# Reshaping an antibody against an ABM domain-containing protein

The target is an ABM domain-containing protein from Pseudomonadota. The surface covered by the starting antibody Fv combines helical and loop residues, with hydrophobic side chains, including a tryptophan, lying beside charged ones.

Target sequence: MSDALEKRLLTLVEPTRLEQGAMQYHVHRDRYNLNLFVFYEVWRSKEDLENHLKQPYIQSFLKDRLSYIEGDMEITWLSMASSHPS

Starting antibody: VH: QVQLQESGPGLVKPSETLSLTCTVSGGSVALKTWSWIRQPPGKGLEWIGYIDMFLITKYNPSLKSRVTISVDTAKNQFSLNLNSVTAADTAVYYCARGESLDDDNDPEVLSLDVWGQGTPVTVSS VL: DIVMTQSPLSLPVTPGEPASMSCRSSQSVLRPDGKNFLDWYLQKPGQSPQLLIYLASNRFSGVSDRFSGSGSGTNFTLKISRVEAEDVGVYYCMQHLQTPFTFGPGTKVDIK

Structure prediction before any mutation:
């Protein structure tokens, strides 16, 4: 199932990066637990993130995500300590 | 402005499922954090769980897997299902909005700024 | 779970005089960036709870300036500078730093 999950997650990357407010959007696979994927995201504003969540391709993923994963997503909110590269 | 109204049956038989709906008016149910809270007769408040803007749910472990919270954007509602009820589940049930009232819109701030009127539910044979 | 306790559980008051109540948490509700994830709610008789104070010390919109909150970490205080009859009810503190969100048992404020 982790390869099917990887495929599904990768479908989100290019459309997200085309959104004006997506400063960074990266999917990583953990080197030790190959069933673990980690997103690193930087959004220009909370409003841009909210607009992202409204997109049909994101809504579709949110509705079916539990068929791919055990448990659920965990969100960590961070303050950027270093400057964002331009 | 935003108003919340709970609805559902006031009497539920033991072992059955309690199903409640909270109707949101004056605003959208989408992209907000919504909580359910209950209050047994003569007792304090117990947080049941929430559903957030990512549709991620968090539940009080005291209710374990008996709880499901969901959102219906077409009806502008969110719902609570509590399975296998017993007399211990008799309470007034409240829905409430979690809101970031902080100036920097901190998404982890979830003060319960709007509450429904509450709906009494009795679990009895 | 973060356990919340409140004292006193019953607080008889005289109109016009100050009142004070406390809330303690079993572990810190201070996020290290300086925010205390502690709110105060009032439940008047026969009503649903209403938000009074958020993040330890901020008055919610429409709340009288007779109410003030203070404290940090594990120890919090709600004060009413001059009690009025409409202040009768049960005051709950709640932490929302971590799930499950937990309420204190309440302080019941009644007129003497």
């Amino acid at each position: 199932m982790s390869d099917a999950l990887e495929k599904r997650l990768l479908t989100l990357v290019e459309p997200t990066r085309l959104e004006q407010g997506a400063m960074q959007y990266h999917v990583h696979r953990d080197r030790y637990n190959l069933n673990l994927f980690v997103f690193y995201e930087v959004w220009r504003s909370k409003e841009d993130l909210e607009n992202h969540l409204k997109q049909p391709y994101i809504q579709s993923f949110l509705k079916d995500r539990l068929s791919y994963i055990e448990g659920d997503m965990e969100i960590t909110w961070l303050s950027m300590a270093s400057s964002h590269p331009s | 402005q935003v108003q919340l109204q709970e609805s559902g049956p006031g009497l539920v038989k033991p072992s059955e499922t309690l199903s409640l709906t909270c109707t949101v008016s004056g605003g959208s149910v989408a992209l907000k954090t919504w909580s359910w809270i209950r209050q047994p007769p003569g007792k304090g408040l117990e947080w049941i769980g929430y559903i957030d803007m990512f549709l991620i749910t968090k539940y009080n472990p005291s209710l374990k897997s008996r709880v499901t919270i969901s959102v219906d954007t077409a009806k502008n509602q969110f719902s609570l299902n509590l399975n296998s009820v017993t007399a211990a589940d008799t309470a007034v049930y409240y829905c409430a909005r979690g809101e970031s009232l902080d100036d920097d819109n901190d998404p982890e701030v979830l003060s319960l700024d709007v509450w429904g009127q509450g709906t009494p539910v009795t679990v009895s044979s | 779970d973060i356990v919340m306790t409140q004292s006193p559980l019953s607080l008889p008051v005289t109109p016009g005089e100050p009142a004070s109540m406390s809330c303690r948490s079993s572990q810190s509700v201070l996020r290290p960036d300086g925010k205390n994830f502690l709110d105060w709610y009032l439940q008047k008789p026969g009503q649903s709870p209403q938000l009074l104070i958020y993040l330890a010390s901020n008055r919610f919109s429409g709340v009288s300036d007779r109410f003030s909150g203070s404290g940090s970490g594990t120890n919090f205080t709600l004060k009413i500078s001059r009690v009025e009859a409409e202040d009768v009810g049960v005051y709950y503190c709640m932490q929302h730093l971590q799930t499950p969100f937990t309420f204190g048992p309440g302080t019941k404020v009644d007129i003497k």

All structures here are computer models of the complex, and every binding outcome is a prediction drawn from them rather than a measurement. Antibody residues carry H: for the heavy chain or L: for the light chain, while target residues have no prefix. Numbering runs sequentially along each chain. Each mutant is built on and compared with the current lead, initially the starting antibody.

## 1. H:L55W and H:I56L

Both positions are in CDR-H2. H:L55 makes a backbone hydrogen bond to R65, and H:I56 rests against M73 and I75.

The pair is predicted to be deleterious and is dropped. The tryptophan keeps the backbone bond and reaches L62 and K63, while the leucine adds D72 to its neighbors. A wider footprint is evidently not enough, and the contacts do not reveal which change is costly.

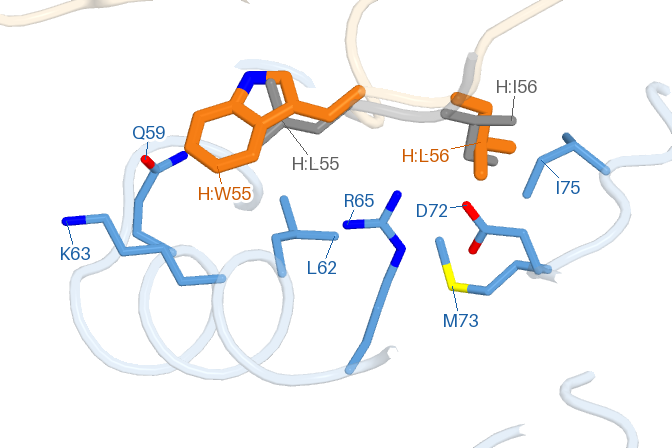
H:L55W and H:I56L near L62, K63, R65, D72, M73 and I75, with old side chains in gray, new ones in orange and target residues in blue. Here and below, any dashes link polar atoms that lie close in one sampled model; the text counts only contacts that most of the models share.

## 2. H:F54W and H:L55D

H:F54, also in CDR-H2, lies against the hydrophobic trio L53, I75 and W77. Next to it, H:L55 bonds to R65 through its backbone.

The calculation strongly disfavors this mutant, so the lead is unchanged. The model cannot place it reliably enough to assign contacts. A larger ring might crowd the hydrophobic patch, or aspartate might sit poorly beside it.

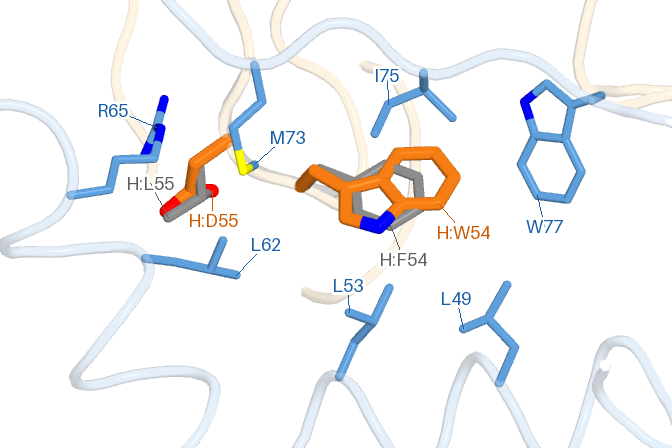
H:F54W and H:L55D with L53, L62, R65, I75 and W77.

## 3. H:L55I

This change swaps H:L55, which holds R65 by a backbone hydrogen bond, for its isomer.

The predicted effect is neutral, and leucine stays. Isoleucine preserves the bond and touches L62, while H:M53 loses contact with W77. A main-chain bond needs no particular side chain, which may explain why this conservative swap is tolerated.

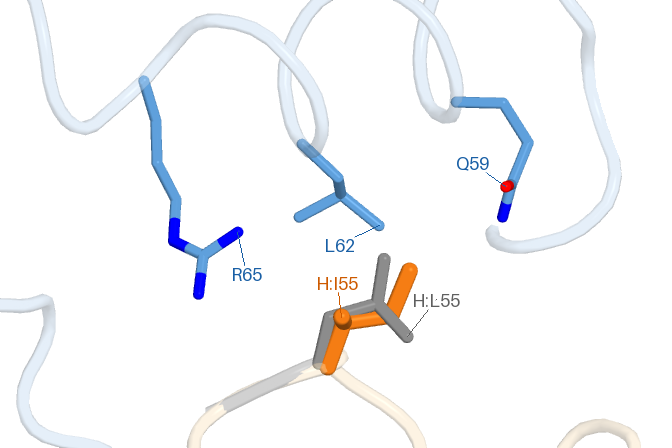
H:L55I beside Q59, L62 and R65.

## 4. H:L55Y and H:N105G

The one steady contact of H:L55 is its backbone bond to R65. H:N105, in CDR-H3, only grazes K46.

Together these changes are predicted to be beneficial, and the mutant becomes the current lead. Tyrosine retains the R65 bond, lies against Q59 and L62, and forms a hydrogen bond to Q59. A ring tipped with a hydroxyl plausibly suits this partly polar, partly hydrophobic spot. Glycine remains marginal to K46 but could alter the loop's flexibility, so neither change can take sole credit.

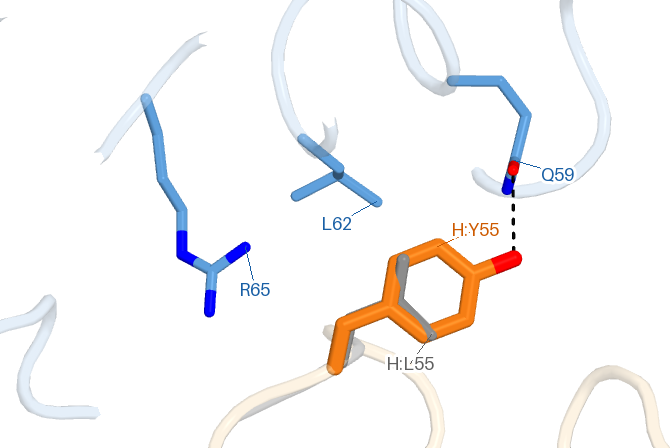
H:L55Y beside Q59, L62 and R65.

## 5. H:M53Y and H:Y55K

H:M53 of CDR-H2 contacts L53 and W77. H:Y55 touches L62 and hydrogen-bonds to Q59 and, through its backbone, to R65.

This combination is predicted to be strongly deleterious and is discarded. No trustworthy binding geometry emerges. Lysine would bring positive charge near R65, and a rigid tyrosine may not fit where flexible methionine does, but both explanations are conjecture.

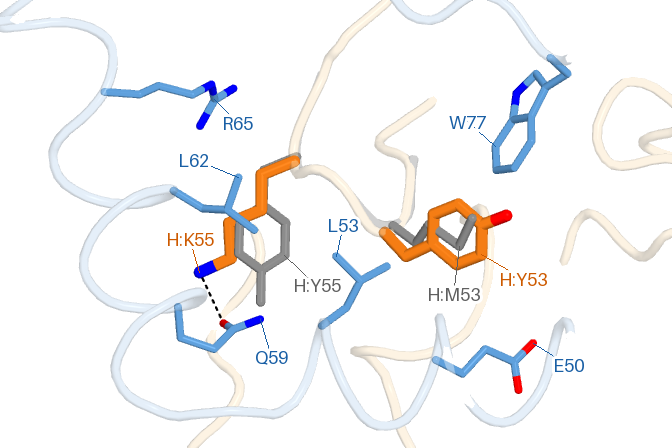
H:M53Y and H:Y55K with L53, Q59, L62, R65 and W77.

## 6. H:S28P

H:S28 belongs to CDR-H1 and has no lasting contact with the target.

The calculation is indifferent to this change, which is not kept. Proline also stays clear of the target, and any stiffening of the loop brings no apparent advantage.

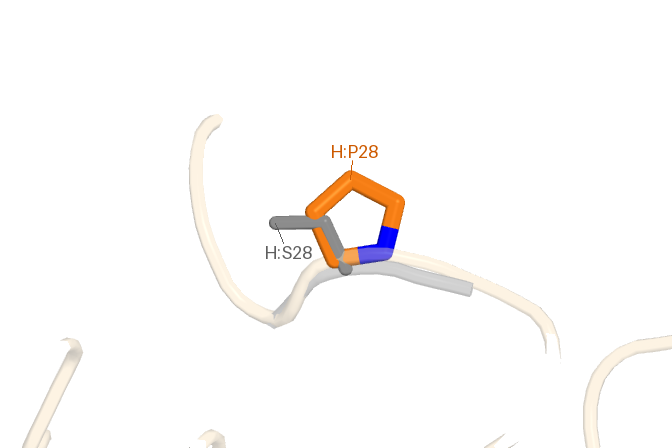
H:S28P, with no target residue close enough to be drawn.

## 7. H:F54V and H:E108L

H:F54 nestles among L53, I75 and W77, and H:E108 of CDR-H3 also leans on W77.

The mutant is disfavored by the calculation and set aside. Leucine maintains the W77 contact. Valine touches L53, L62 and M73 but does not reach I75 or W77. Losing the broad aromatic surface is a plausible cause, although removing the glutamate could also contribute.

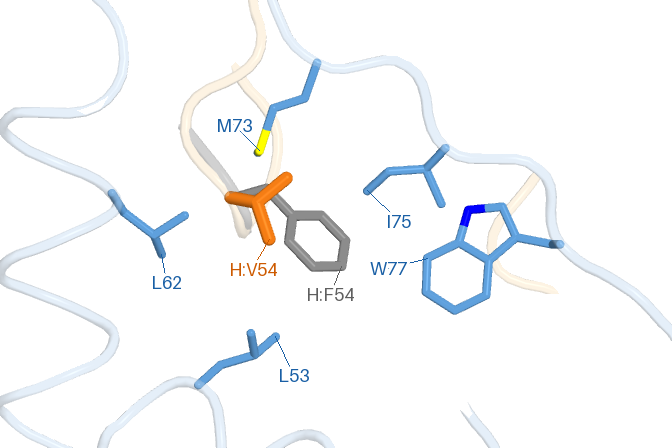
H:F54V among L53, L62, M73, I75 and W77.

## 8. H:L31A

H:L31, in CDR-H1, presses against the helical residues E50, L53 and K54.

The calculation favors alanine, which joins H:Y55 and H:G105 in the current lead. It still touches E50 and K54 but gives up L53. Nearby, H:K32 gains a salt bridge to E50, though it also approaches the like-charged K46. H:F54 picks up M73, and H:M53 loses W77. Trimming the side chain probably lets the loop settle where its lysine can pair with the helix.

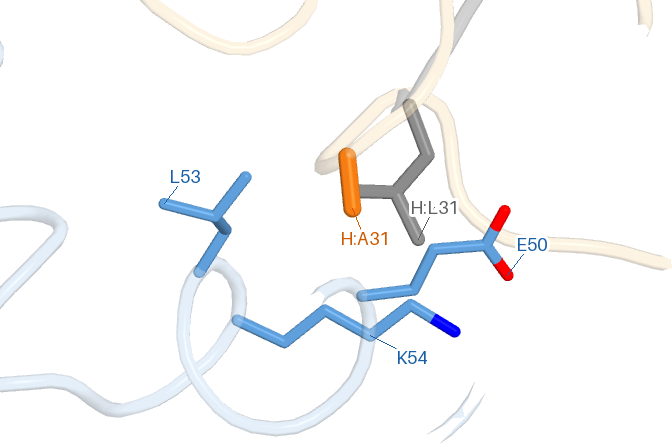
H:L31A against E50, L53 and K54.

## 9. H:M53L

In the current lead, H:M53 rests on the target's L53.

Leucine is predicted to be neutral, so methionine remains. The same contact persists, suggesting that either medium-sized hydrophobic side chain can serve here.

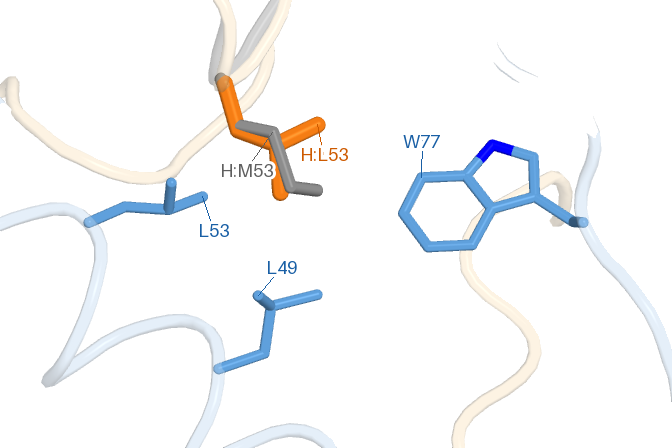
H:M53L near L49, L53 and W77.

## 10. H:I56N and H:S100Q

H:I56 now contacts M73, and H:S100 of CDR-H3 makes a backbone hydrogen bond to K46.

A strongly deleterious effect is predicted, and neither change is retained. Asparagine touches D72 and bonds to the M73 backbone, while glutamine bonds to K46. H:A30 gains contact with K54, but H:E108 leaves W77. Polar groups must shed water to form such bonds, which may not repay the lost hydrophobic packing. The separate costs of the changes are unknown.

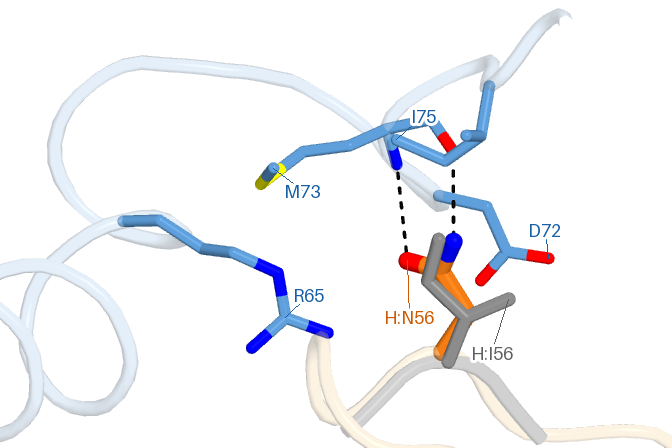
H:I56N near R65, D72, M73 and I75.

## 11. H:A30T

H:A30 sits in CDR-H1, just brushing K54 and Q59.

This mutant is neutral in the calculation and is not adopted. Threonine is equally peripheral, and its hydroxyl finds no steady partner on the target.

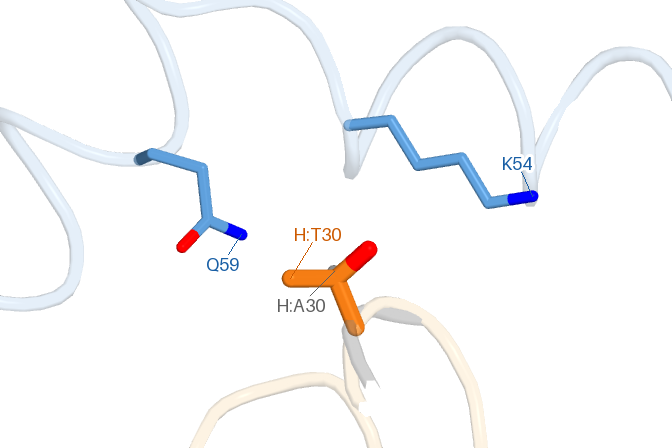
H:A30T near K54 and Q59.

## 12. H:E99D

H:E99, in CDR-H3, forms a salt bridge with K46 while lying close to the negatively charged E50.

Shortening it is predicted to be neutral, leaving the lead as it is. Aspartate reproduces both the attraction and the repulsion, so the balance probably changes little.

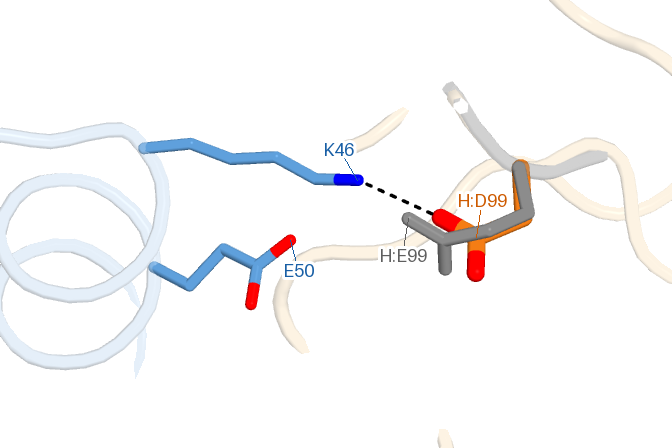
H:E99D with K46 and E50.

## 13. H:E99Y

Here tyrosine replaces the same glutamate, which pairs with K46 and sits near E50.

Again the predicted outcome is neutral, and H:E99 stays. Tyrosine scarcely reaches K46, so the salt bridge disappears. The repulsion from E50 goes too, as does that between H:K32 and K46. These effects may cancel: a salt bridge among mixed charges can be worth little overall.

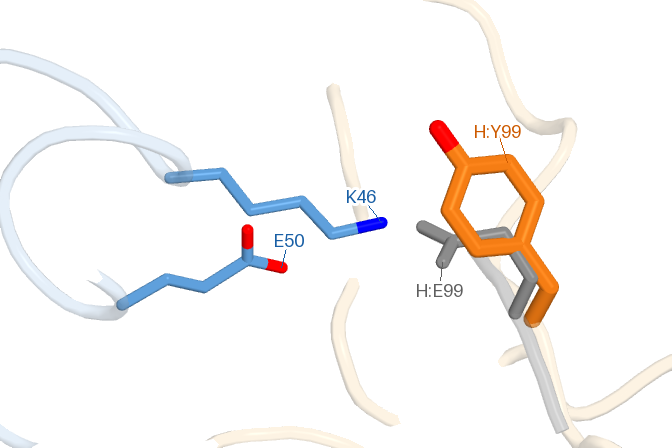
H:E99Y with K46 and E50.

## 14. H:M53D

This mutant puts an acidic residue in place of H:M53, which contacts L53.

It is strongly disfavored by the calculation and goes no further. Aspartate still lies against L53, and H:E108 loses W77. A carboxylate beside a hydrocarbon side chain likely loses hydration without gaining a partner. With leucine tolerated, this points to a need for hydrophobic character.

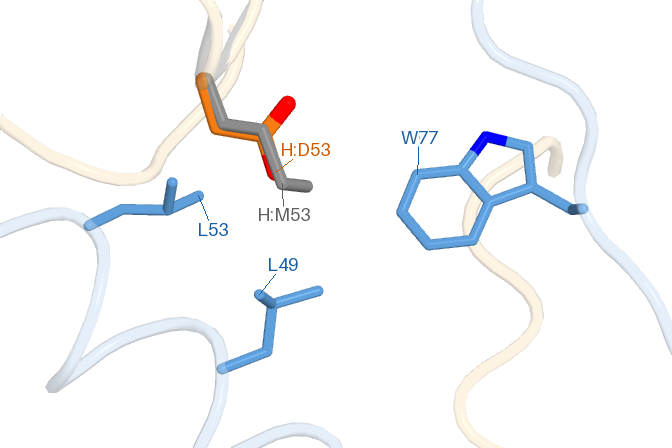
H:M53D near L49, L53 and W77.

## 15. H:I56Y

An aromatic residue now replaces H:I56, whose partner is M73.

The change is predicted to be deleterious, so isoleucine is kept. Tyrosine touches R65, D72 and M73, and hydrogen-bonds to R65 and the M73 backbone. H:S28 also reaches K54. However, H:Y55 loses its backbone bond to R65, suggesting that the larger residue wins its contacts by disturbing the seating of CDR-H2.

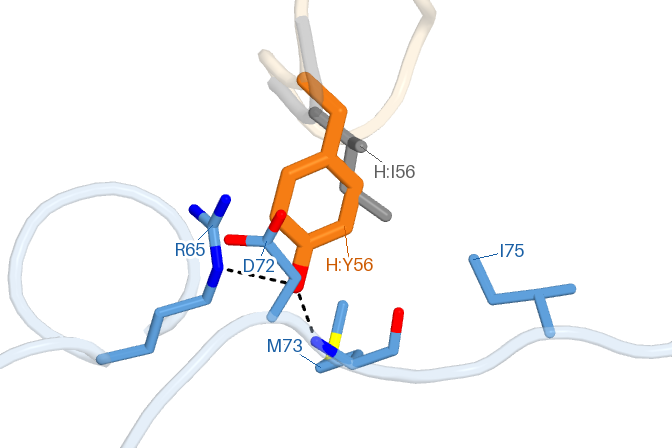
H:I56Y near R65, D72, M73 and I75.

## 16. H:G105N and H:P107F

Both positions lie in CDR-H3. H:G105, which reverts to the starting asparagine, skims K46, and H:P107 sits against W77.

The calculation rates the pair as neutral, and it is not carried forward. Asparagine meets K46, phenylalanine spans K46, L49 and W77, and H:M53 regains W77. The contacts do not explain why this extra packing yields no predicted gain.

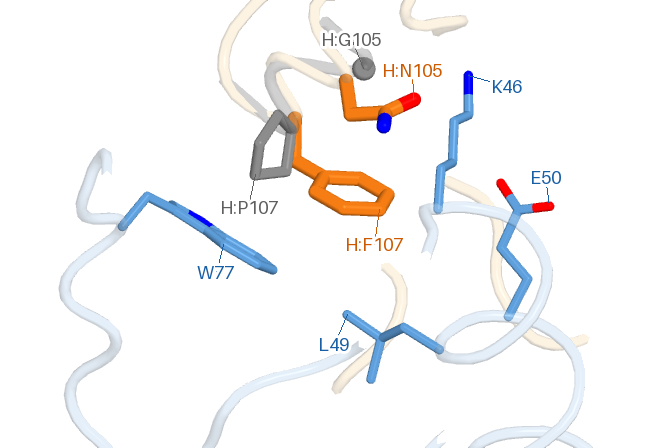
H:G105N and H:P107F with K46, L49, E50 and W77.

## 17. H:Y55L and L:F101L

H:Y55, returning here to leucine, touches Q59, L62 and K63 and hydrogen-bonds to Q59 and R65. L:F101, in CDR-L3, makes no consistent target contact.

The mutant is predicted to be neutral, and the lead stands. H:L55 keeps L62 and the backbone bond to R65 but loses Q59 and K63, while L:L101 stays off the target. H:A30 gains K54 and H:M53 regains W77, perhaps compensating. Tyrosine therefore looks dispensable in this setting, although the light-chain change clouds the comparison.

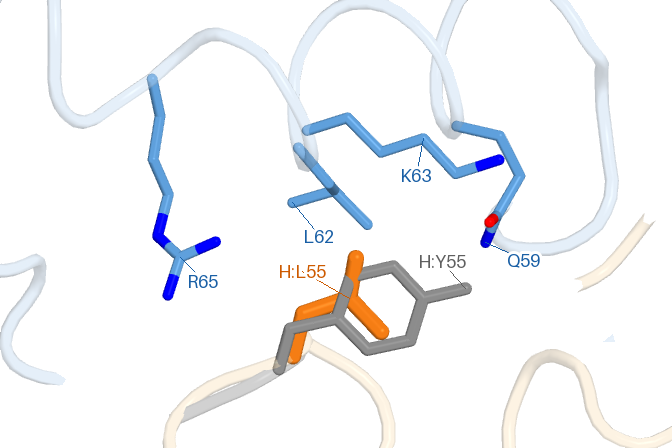
H:Y55L beside Q59, L62, K63 and R65.

## The resulting design

The best design overall is mutant 8, which carries H:L31A, H:L55Y and H:N105G. The calculation strongly favors it over the starting antibody, with moderate confidence in the modeled interface.

Final antibody: VH: QVQLQESGPGLVKPSETLSLTCTVSGGSVAAKTWSWIRQPPGKGLEWIGYIDMFYITKYNPSLKSRVTISVDTAKNQFSLNLNSVTAADTAVYYCARGESLDDDGDPEVLSLDVWGQGTPVTVSS VL: DIVMTQSPLSLPVTPGEPASMSCRSSQSVLRPDGKNFLDWYLQKPGQSPQLLIYLASNRFSGVSDRFSGSGSGTNFTLKISRVEAEDVGVYYCMQHLQTPFTFGPGTKVDIK

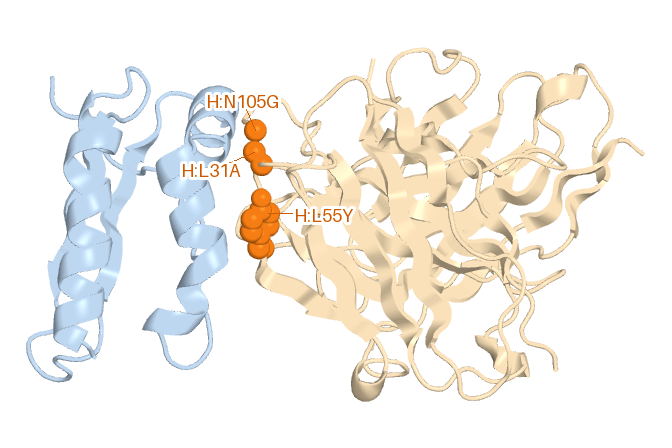
The whole final complex, with the target in pale blue, the antibody in pale orange and side chains that differ from the start as orange spheres.

## What this target wants from a binder

The predictions favor a hydrophobic CDR-H2 at the center of a heavy-chain interface. H:F54 covers L53, M73, I75 and W77, and phenylalanine appears worth keeping, though its replacements are tested only in pairs. H:53 suits methionine or leucine against L53, and H:56 does best with isoleucine against M73. H:55 accommodates tyrosine, leucine or isoleucine, each preserving the backbone bond to R65.

On the helix, the predictions favor a small alanine at H:31, which accompanies a salt bridge from H:K32 to E50. Further support in the model comes from H:P107 and H:E108 on W77, the H:S100 backbone bonding to K46, and framework residue H:T73 bonding to K63. The changes tried at H:28, H:30 and H:99 make little predicted difference.

The clearest things to avoid are aspartate at H:53 and tyrosine at H:56. Paired changes also cast suspicion on charge at H:55 and asparagine at H:56. Throughout, the calculation rewards suitable size and chemistry more reliably than added contacts.